The target is a Nudix hydrolase domain-containing protein from Bacillales.

Target sequence: MATAFLSNGSDMLMMKKAGSRLFDFEFWGGIGGHLEQGELNTPMTASYREIEEETGFKPEDVEHFRLRYILLEVSGGEIWQQFVYFGETKHRRFVSSDEGELFWIPLDEVLDLHASILIKATLRHYLQHPGAEDIWIGNVQNGADLKGTPQVVWNRMQETISFEPRNAPQIY

Starting binder, 64 residues: MSSSGFSYSDDGILIIKIPKPVPNYKVGEVTIVTLSDGSIVEIEIAEVTDDYITREFRLHKKRR

Backbone model:
């Protein structure tokens, strides 16, 4: 999974999901989808492809496009991993797709949208860390409360110190 | 087991233990992600026990 959140000025592009449910819940998210064959080690490529497919923005329309989060969740007996990118658009004109309707939402209103706990926790963390370029690992865990409410534990990645010679990446 | 799920090594590796959902994960599987500035994130399955999968996250910054 690769997901992108794109801003322009003080607004963020959010998708109201298209679905088979026509009643009483709207569900909001970012731009993204599954990685395709050949994209498994290049989630940035997948994210650019999904952005173009779902919004019409091309890579040249997006500035400061960076990986900010890697999210981990256990669901359906599997570990789900999601790469979350943030960037800025040069303009506001988009073309919606069959994936959902697109809206420019003020940044001070995005947390009011009905979205997953994981998406809201990610956006909250992003808004609380303006100007940061760190990469964070978000691990979804059941909470300690009586309901086991899901919560995200955040860990900032630190530079790994390597003694390996230059010119050859090494993998353990 | 008293492991709480994460730690940092002295050389900056982020280590996360996750309850094992199914038995089919394999030690030594690595995902390499190249960042926009040329830095590399490595994600390794470092340990698989009956109860946990340990994942290690390494960030290799590109130097200029």
């Amino acid at each position: 999974m690769a997901t992108a959140f794109l801003s322009n000025g003080s607004d963020m592009l959010m998708m109201k999901k298209a679905g088979s449910r026509l009643f009483d819940f709207e569900f909001w998210g970012g731009i993204g989808g599954h990685l395709e064959q050949g994209e498994l080690n290049t989630p940035m490529t997948a994210s650019y492809r999904e952005i173009e497919e779902e919004t019409g923005f091309k890579p040249e329309d997006v500035e400061h496009f960076r990986l900010r989060y890697i999210l981990l969740e256990v669901s359906g007996g599997e570990i789900w991993q999601q790469f979350v990118y943030f960037g800025e658009t040069k303009h506001r004109r988009f073309v919606s797709s069959d994936e959902g309707e697109l809206f420019w939402i003020p940044l001070d209103e995005v947390l009011d949208l009905h979205a997953s706990i994981l998406i809201k926790a990610t956006l909250r963390h992003y808004l609380q860390h303006p100007g940061a370029e760190d990469i964070w690992i978000g691990n979804v865990q059941n909470g300690a409360d009586l309901k086991g409410t899901p919560q995200v534990v955040w860990n900032r990645m630190q530079e790994t110190i390597s003694f390996e010679p230059r010119n050859a990446p090494q993998i353990y | 087991m008293s492991s709480s799920g994460f730690s940092y090594s002295d050389d900056g590796i982020l280590i996360i233990k996750i309850p094992k959902p199914v038995p089919n994960y394999k030690v030594g599987e690595v995902t390499i992600v190249t960042l926009s500035d040329g830095s590399i994130v490595e994600i390794e399955i470092a340990e698989v026990t009956d109860d946990y999968i340990t994942r290690e996250f390494r960030l290799h910054k590109k130097r200029r």

Every structure and every outcome discussed here is computed by a structure prediction model, and no experiment has yet checked any of it.

## Round 1: F6->M/R58->K

Q: We begin with two edits to the binder. F6, on strand 1, packs on the target's V153 and N155. R58, on strand 5, packs on the target's T160. Classify the predicted effect of F6->M/R58->K on interface affinity: enhancing, neutral, or detrimental?

A: Detrimental, and by a large predicted margin. The model no longer settles on a trustworthy placement, so we have no new contacts to read for M6 or K58. Methionine gives up the aromatic ring that F6 offers V153 and N155, which may matter, but the two edits came together and neither can be blamed alone. The starting binder remains the best design so far.

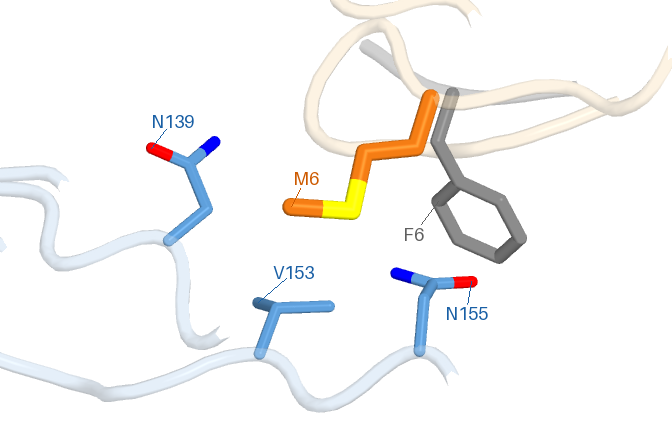
Binder edit F6->M near the target's N139, V153 and N155, with the old side chain in gray, the new one in orange and the target in blue. Here and below, any dashes link polar atoms that lie close in one sampled model; the discussion ignores those that don't recur across predictions.

## Round 2: L14->K/E44->L/R63->K

Q: L14, on strand 2, packs on the target's I137 and N155. E44, on strand 4, has no steady partner. R63, in the loop near the end of the chain, forms a salt bridge with the target's E159. State how the L14->K/E44->L/R63->K substitution alters the predicted interaction between binder and target.

A: The interaction is greatly diminished, by prediction. Again the complex cannot be placed with any certainty, so the fate of each contact is unknown. A likely suspect is K14, which would bring a charge to the spot where leucine met the greasy I137. Still, three edits moved at once, so that stays a suspicion. None is carried forward.

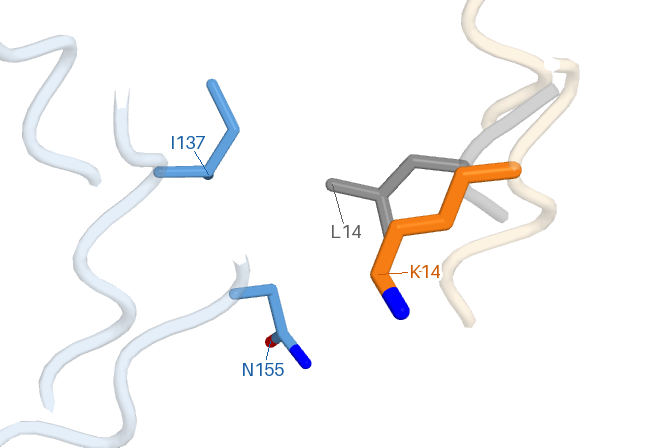
Binder edit L14->K laid onto the earlier design's pose, beside the target's I137 and N155.

## Round 3: R55->L/R63->K

Q: We return to the starting binder. R55, on strand 5, hydrogen-bonds to the target's Q81, and R63 holds its salt bridge with E159. May I ask you to tell me whether the R55->L/R63->K variant is predicted to bind the target less or more avidly than the best design so far?

A: More avidly, the model predicts. L55 loses the bond to Q81 and packs on the target's I79 instead, while K63 keeps the salt bridge with E159. Elsewhere, S4 now packs on Q141 and I53 on I79, though P21 lets go of G77, E78 and I79. A greasy leucine probably suits I79 better than a charged arginine would, but the edits were not tried apart. Both are carried forward in the new best design so far.

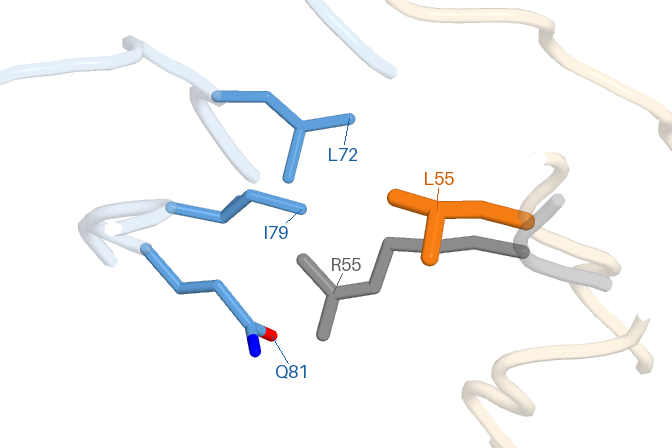
Binder edit R55->L beside the target's L72, I79 and Q81.

## Round 4: I13->L/V22->N/T31->A

Q: I13, on strand 2, only grazes the target's T160. V22, in the loop after that strand, packs on G77. T31, on strand 3, just brushes Q81. Rate I13->L/V22->N/T31->A as a modification to the binder's predicted binding.

A: Neutral, most likely. The binder takes up a different pose, in which N22 hydrogen-bonds to the target's E133 and packs against it. L13 finds no steady partner, and A31 makes only fleeting contact with M157, T160 and I161. Asparagine's polar side chain can form a hydrogen bond that valine's cannot, yet the gain does not show in the overall result. The edits are set aside.

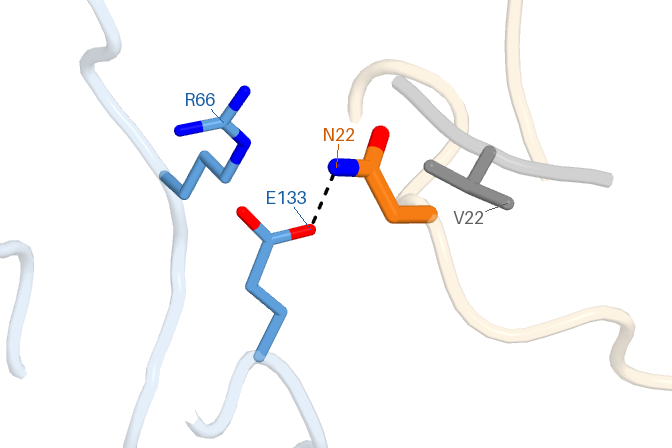
Binder edit V22->N near the target's R66 and E133, with the old binder laid onto the new pose.

## Round 5: Y8->R

Q: Now a single edit. Y8, on strand 1, uses its side chain to hydrogen-bond to the backbone of the target's R156, and it packs on Q158. Does Y8->R leave predicted binding unchanged?

A: No, predicted binding goes down. Yet R8 keeps both the hydrogen bond to R156's backbone and the packing on Q158, and L55 even adds a contact with L72. The listed contacts therefore don't explain the loss. One possibility is charge: the edit sets a positive side chain near the target's own arginine, R156. Y8 stays.

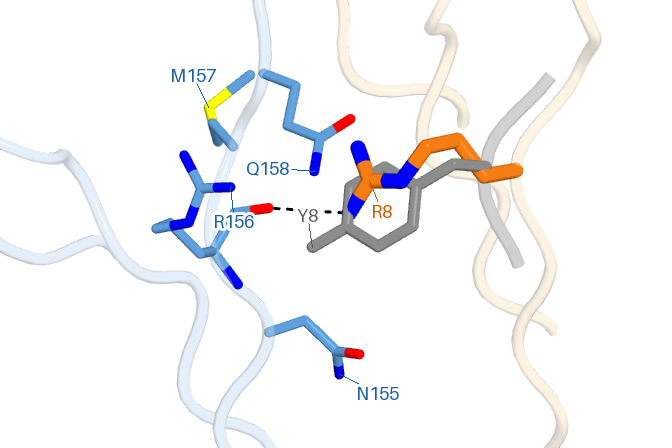
Binder edit Y8->R among the target's N155, R156, M157 and Q158.

## Round 6: Y25->F

Q: Y25 sits in the loop between strands 2 and 3. It packs on the target's E78 and I79, and its side chain hydrogen-bonds to the backbone of I79. Classify the predicted effect of Y25->F on interface affinity: enhancing, neutral, or detrimental?

A: Detrimental, according to the model. F25 still packs on I79, but the hydrogen bond and the contact with E78 are gone. Phenylalanine is tyrosine without the hydroxyl, so the missing polar group is the likely reason. The best design so far keeps Y25.

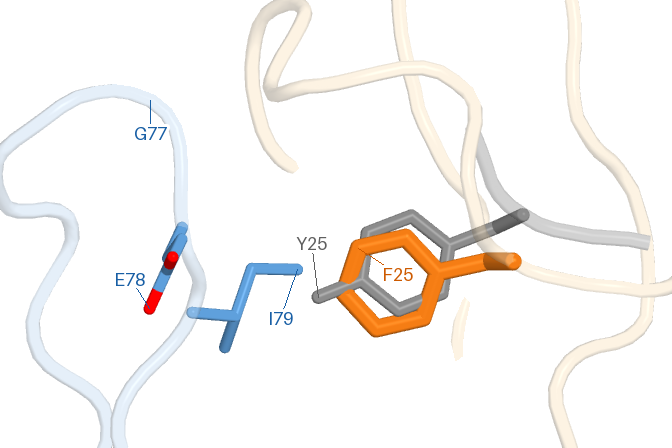
Binder edit Y25->F beside the target's G77, E78 and I79.

## Round 7: V41->T/I43->Q/L59->N

Q: V41 and I43 lie on strand 4, packing on the target's M157 and I70 respectively. L59, on strand 5, packs on M157 and Q158, and its backbone hydrogen-bonds with T160. State how the V41->T/I43->Q/L59->N substitution alters the predicted interaction between binder and target.

A: The interaction is strongly diminished, as far as the model can tell. It offers no dependable arrangement of the two chains, so new contacts can't be described. All three edits trade a greasy side chain for a polar one, a poor match for M157 and I70, and that probably contributes. Which edit does the most harm is left open. All three are dropped.

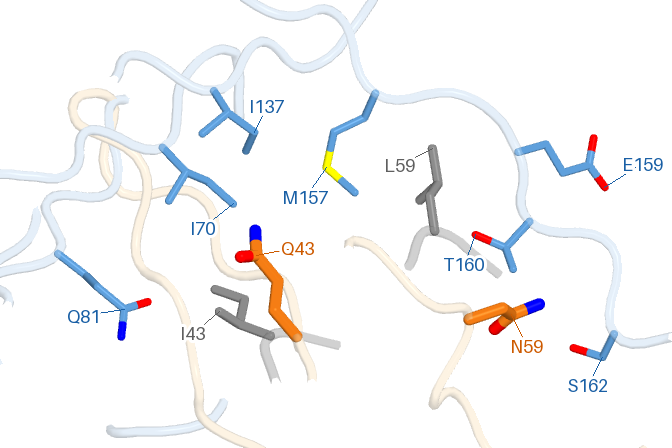
Binder edits L59->N and I43->Q laid onto the earlier design's pose, with the target's I70, Q81, I137, M157, E159, T160 and S162.

## Round 8: S7->K/V22->N/T54->Y

Q: S7, on strand 1, and T54, on strand 5, have no steady contact with the target. V22 packs on the target's G77. May I ask you to tell me whether the S7->K/V22->N/T54->Y variant is predicted to bind less or more avidly than the best design so far?

A: More avidly, on the model's reckoning. N22's side chain now hydrogen-bonds to the backbone of G77, and P21 packs on G77 too, while L55 gives up I79. K7 and Y54 still have no steady partner. The new polar bond may help, but V22->N made no clear difference in round 4, in other company and another pose, so its share of the credit is unsettled. All three edits are carried forward.

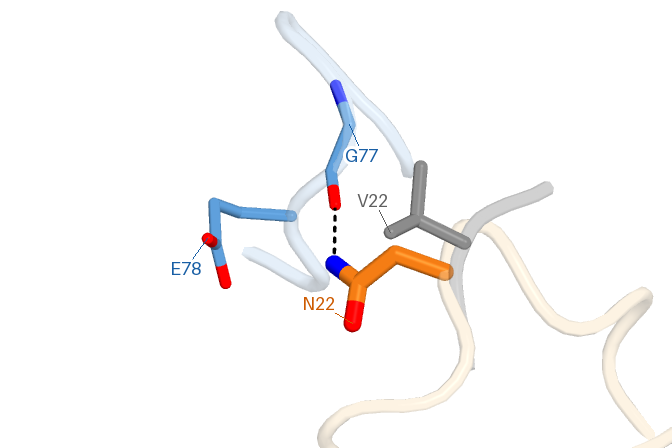
Binder edit V22->N beside the target's G77 and E78.

## Round 9: Y8->N/F57->W

Q: Back to Y8, with its hydrogen bond to R156's backbone and its packing on Q158. This time F57 changes as well. It sits on strand 5 and packs on the target's L72 and I137. Rate Y8->N/F57->W as a modification to the binder's predicted binding.

A: Harmful, most likely, and severely so. The pose changes. N8 has no steady contact at all, and W57 packs on I70 and L72 but no longer on I137. Asparagine is smaller than tyrosine and has no aromatic ring, and tryptophan is bulkier than phenylalanine, so either edit could be disruptive. The round cannot separate them, and neither is kept.

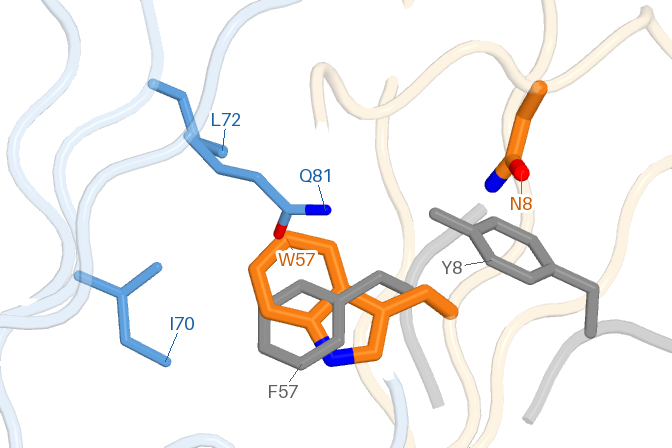
Binder edits F57->W and Y8->N near the target's I70, L72 and Q81, with the old binder laid onto the new pose.

## Round 10: Y8->F

Q: Here is Y8 once more, alone, and with a gentler change. Recall its two contacts: the hydrogen bond to R156's backbone and the packing on Q158. Does Y8->F leave predicted binding unchanged?

A: No, predicted binding goes down. The binder settles in a different pose, where F8 packs on the target's I79 and Q81 instead. The ring survives but the hydroxyl does not, so F8's side chain cannot make the bond to R156, a probable cause of the loss. Set this beside round 5, where the bond was kept and the ring lost, and binding was still predicted to fall. Y8 stays.

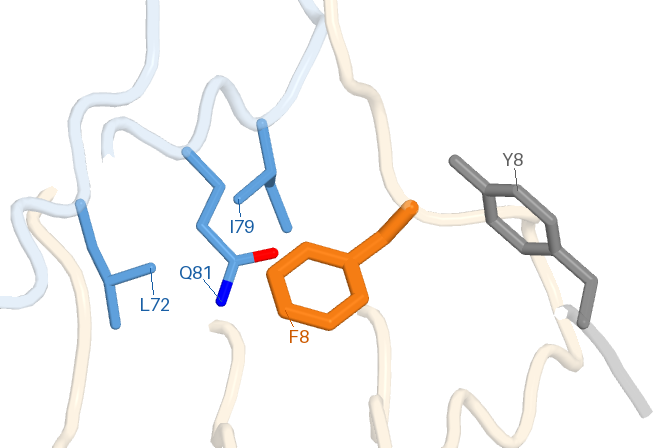
Binder edit Y8->F near the target's L72, I79 and Q81, with the old binder laid onto the new pose.

## Round 11: K17->R

Q: K17, on strand 2, does no more than skim the target's N139. Classify the predicted effect of K17->R on interface affinity: enhancing, neutral, or detrimental?

A: Enhancing, the model suggests. R17 itself has no steady contact with the target, but its neighbor I18 now packs on I79. Both side chains are positively charged, so charge alone offers no reason, and the contacts at position 17 don't supply one either. The edit is carried forward even so, and we have a new best design so far.

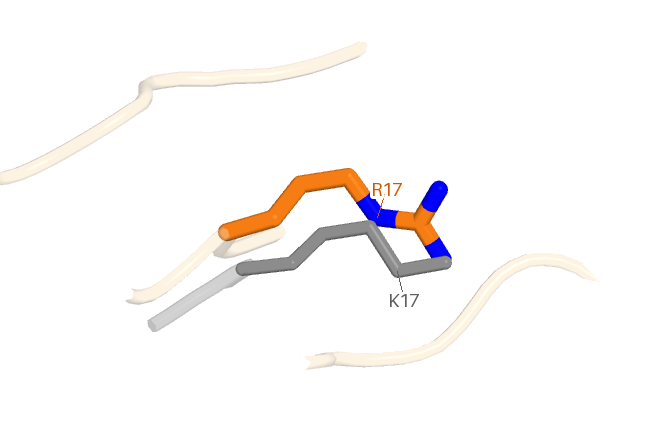
Binder edit K17->R, with no target residue close enough to be drawn.

## Round 12: D10->E/K63->R

Q: D10 lies in the loop between strands 1 and 2 and touches nothing steadily. K63, in the best design so far, has also lost its steady hold on the target's E159. State how the D10->E/K63->R substitution alters the predicted interaction between binder and target.

A: It leaves the predicted interaction essentially unaltered. Neither E10 nor R63 gains a steady partner. Each edit keeps the charge it replaces, which fits so quiet a result. The best design so far stands.

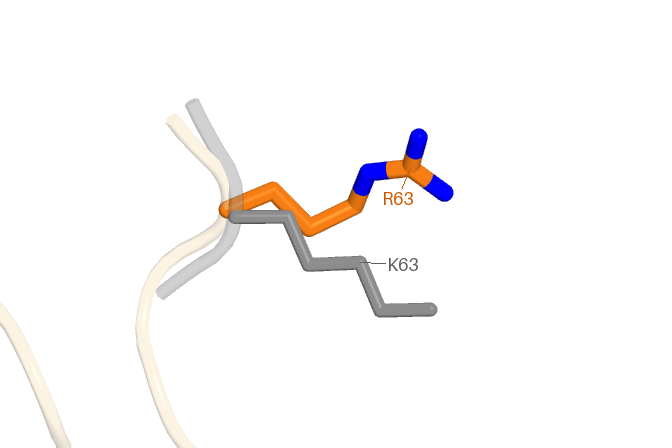
Binder edit K63->R, with no target residue close enough to be drawn.

## Round 13: K63->R

Q: Let us take one of those edits alone. K63 still has no steady contact. May I ask you to tell me whether the K63->R variant is predicted to bind less or more avidly than the best design so far?

A: Equally avidly, or near enough, by prediction. This time R63 does form a salt bridge with the target's E159, yet the outcome barely moves. Lysine and arginine carry the same positive charge, so they may simply be interchangeable here. K63 is kept.

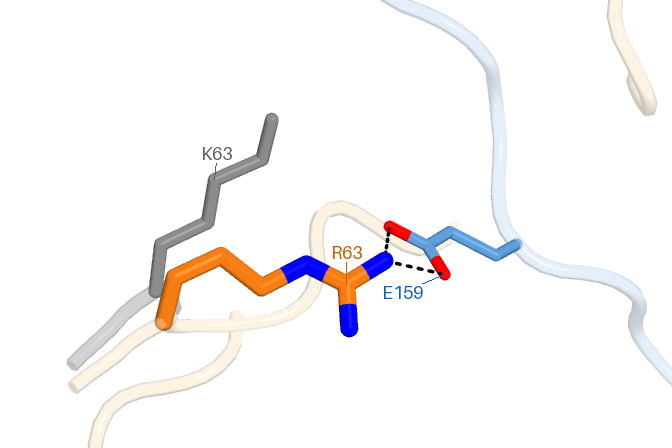
Binder edit K63->R beside the target's E159.

## Round 14: V30->Y/F57->Y/R58->H

Q: V30, on strand 3, has no steady partner. F57 packs on the target's L72 and I137. R58 packs on T160, with the like-charged R166 close by. Rate V30->Y/F57->Y/R58->H as a modification to the binder's predicted binding.

A: Harmful, most likely, and by a wide margin. The model cannot say with confidence where the binder sits, so the new side chains' contacts remain unknown. Y57 would bring a polar hydroxyl toward the greasy L72 and I137, which is one plausible source of trouble. With three edits made together, the cause isn't isolated. None is carried forward.

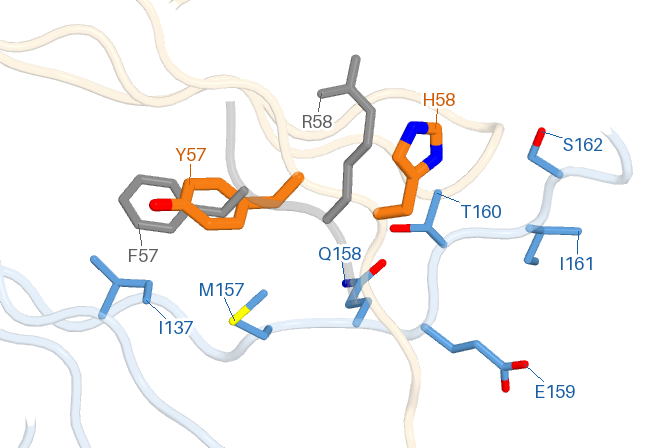
Binder edits F57->Y and R58->H laid onto the earlier design's pose, with the target's I137, M157, Q158, E159, T160, I161 and S162.

## Round 15: D10->E

Q: D10 returns, now by itself, still without a steady contact. Does D10->E leave predicted binding unchanged?

A: Yes, unchanged, or very nearly so in the model's ranking. E10 doesn't reach a steady partner either. The charge is the same and only the length differs, so there is little here for the target to notice. D10 stays.

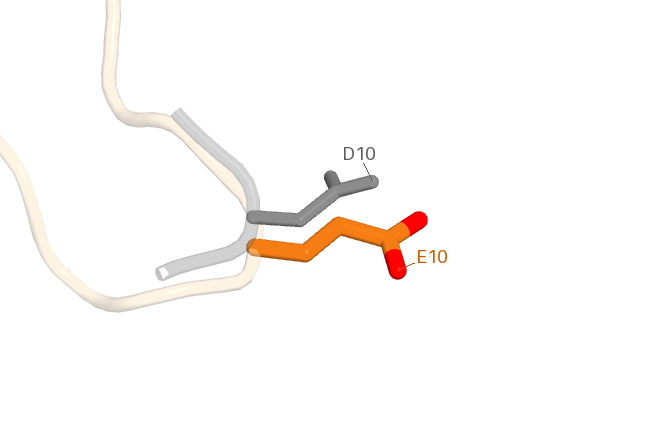
Binder edit D10->E, with no target residue close enough to be drawn.

## Round 16: I43->V

Q: I43, on strand 4, now packs on three target residues: I70, Q81 and F83. Valine is just as greasy and only slightly smaller. Classify the predicted effect of I43->V on interface affinity: enhancing, neutral, or detrimental?

A: Detrimental, with a large predicted drop. The binder shifts, and V43 packs on I137 instead of its three former partners. Other contacts go too: F6 loses V153, L14 loses I137 and I16 loses L72. This was a single edit, so the loss does trace to position 43. Valine's smaller size probably fills the site less well. I43 is kept.

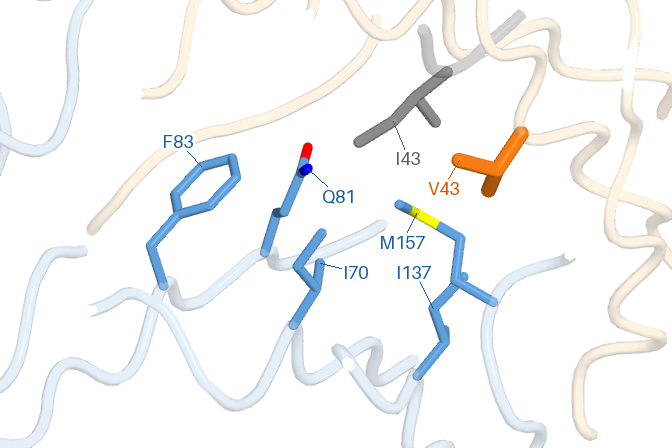
Binder edit I43->V among the target's I70, Q81, F83, I137 and M157.

## Round 17: V33->L

Q: V33, on strand 3, packs on the target's P43 and F83. State how the V33->L substitution alters the predicted interaction between binder and target.

A: It leaves the interaction about where it was, by prediction. L33 keeps P43 and F83 and adds N41, but I43 loses I70 and L55 loses L72. Both side chains are greasy, and the larger one's extra contact may be offset by those losses. V33 stays.

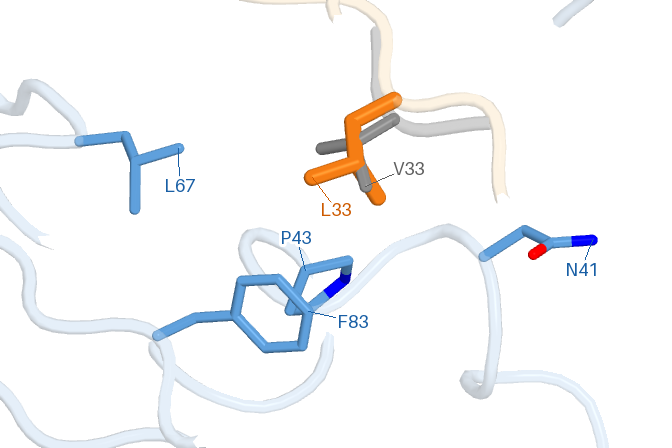
Binder edit V33->L beside the target's N41, P43, L67 and F83.

## Where the rounds leave us

The overall best is the design from round 11. It carries R55->L, R63->K, S7->K, V22->N, T54->Y and K17->R, and is predicted to bind far better than the starting binder.

Final design: MSSSGFKYSDDGILIIRIPKPNPNYKVGEVTIVTLSDGSIVEIEIAEVTDDYIYLEFRLHKKKR

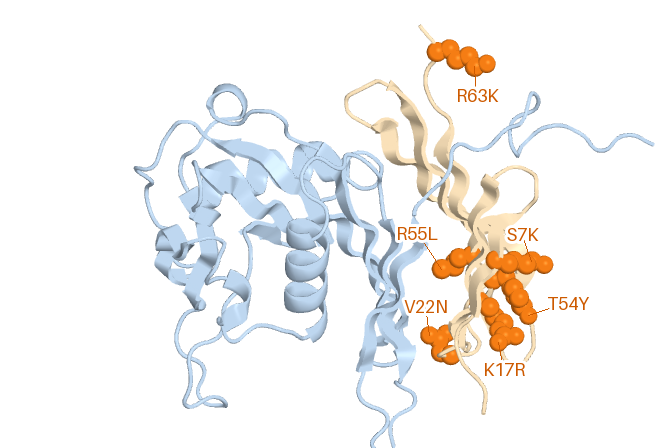
The whole final complex, target in pale blue and binder in pale orange, with the side chains that differ from the start shown as orange spheres.

## What this target wants from a binder

The predictions favor a greasy core. In the final design, L14, I16, I43, L55 and F57 meet the target's I70, L72, F83 and I137 between them. Position 43 is the clearest case: even valine is predicted to cost a great deal, so isoleucine's size seems to count. Polar or charged replacements at 14, 41, 43 and 59 appeared only in groups, all of them predicted to be far worse, so they are best avoided, though no single one is proven guilty. The same caution covers F6, F57 and R58. At 33, valine and leucine look equally acceptable.

At the edges, the predictions favor tyrosine at 8 and 25, where the side chain bonds to the target's backbone at R156 and I79. Removing the hydroxyl is predicted to hurt at both. At 8, arginine is also predicted to be worse, although it keeps the bond.

Leucine at 55 and asparagine at 22 both arrived in winning groups, so their separate worth is likely but unproven. Position 63 accepts lysine or arginine near E159, and position 10 accepts either acid. Arginine at 17 is predicted to help, for reasons the contacts don't reveal.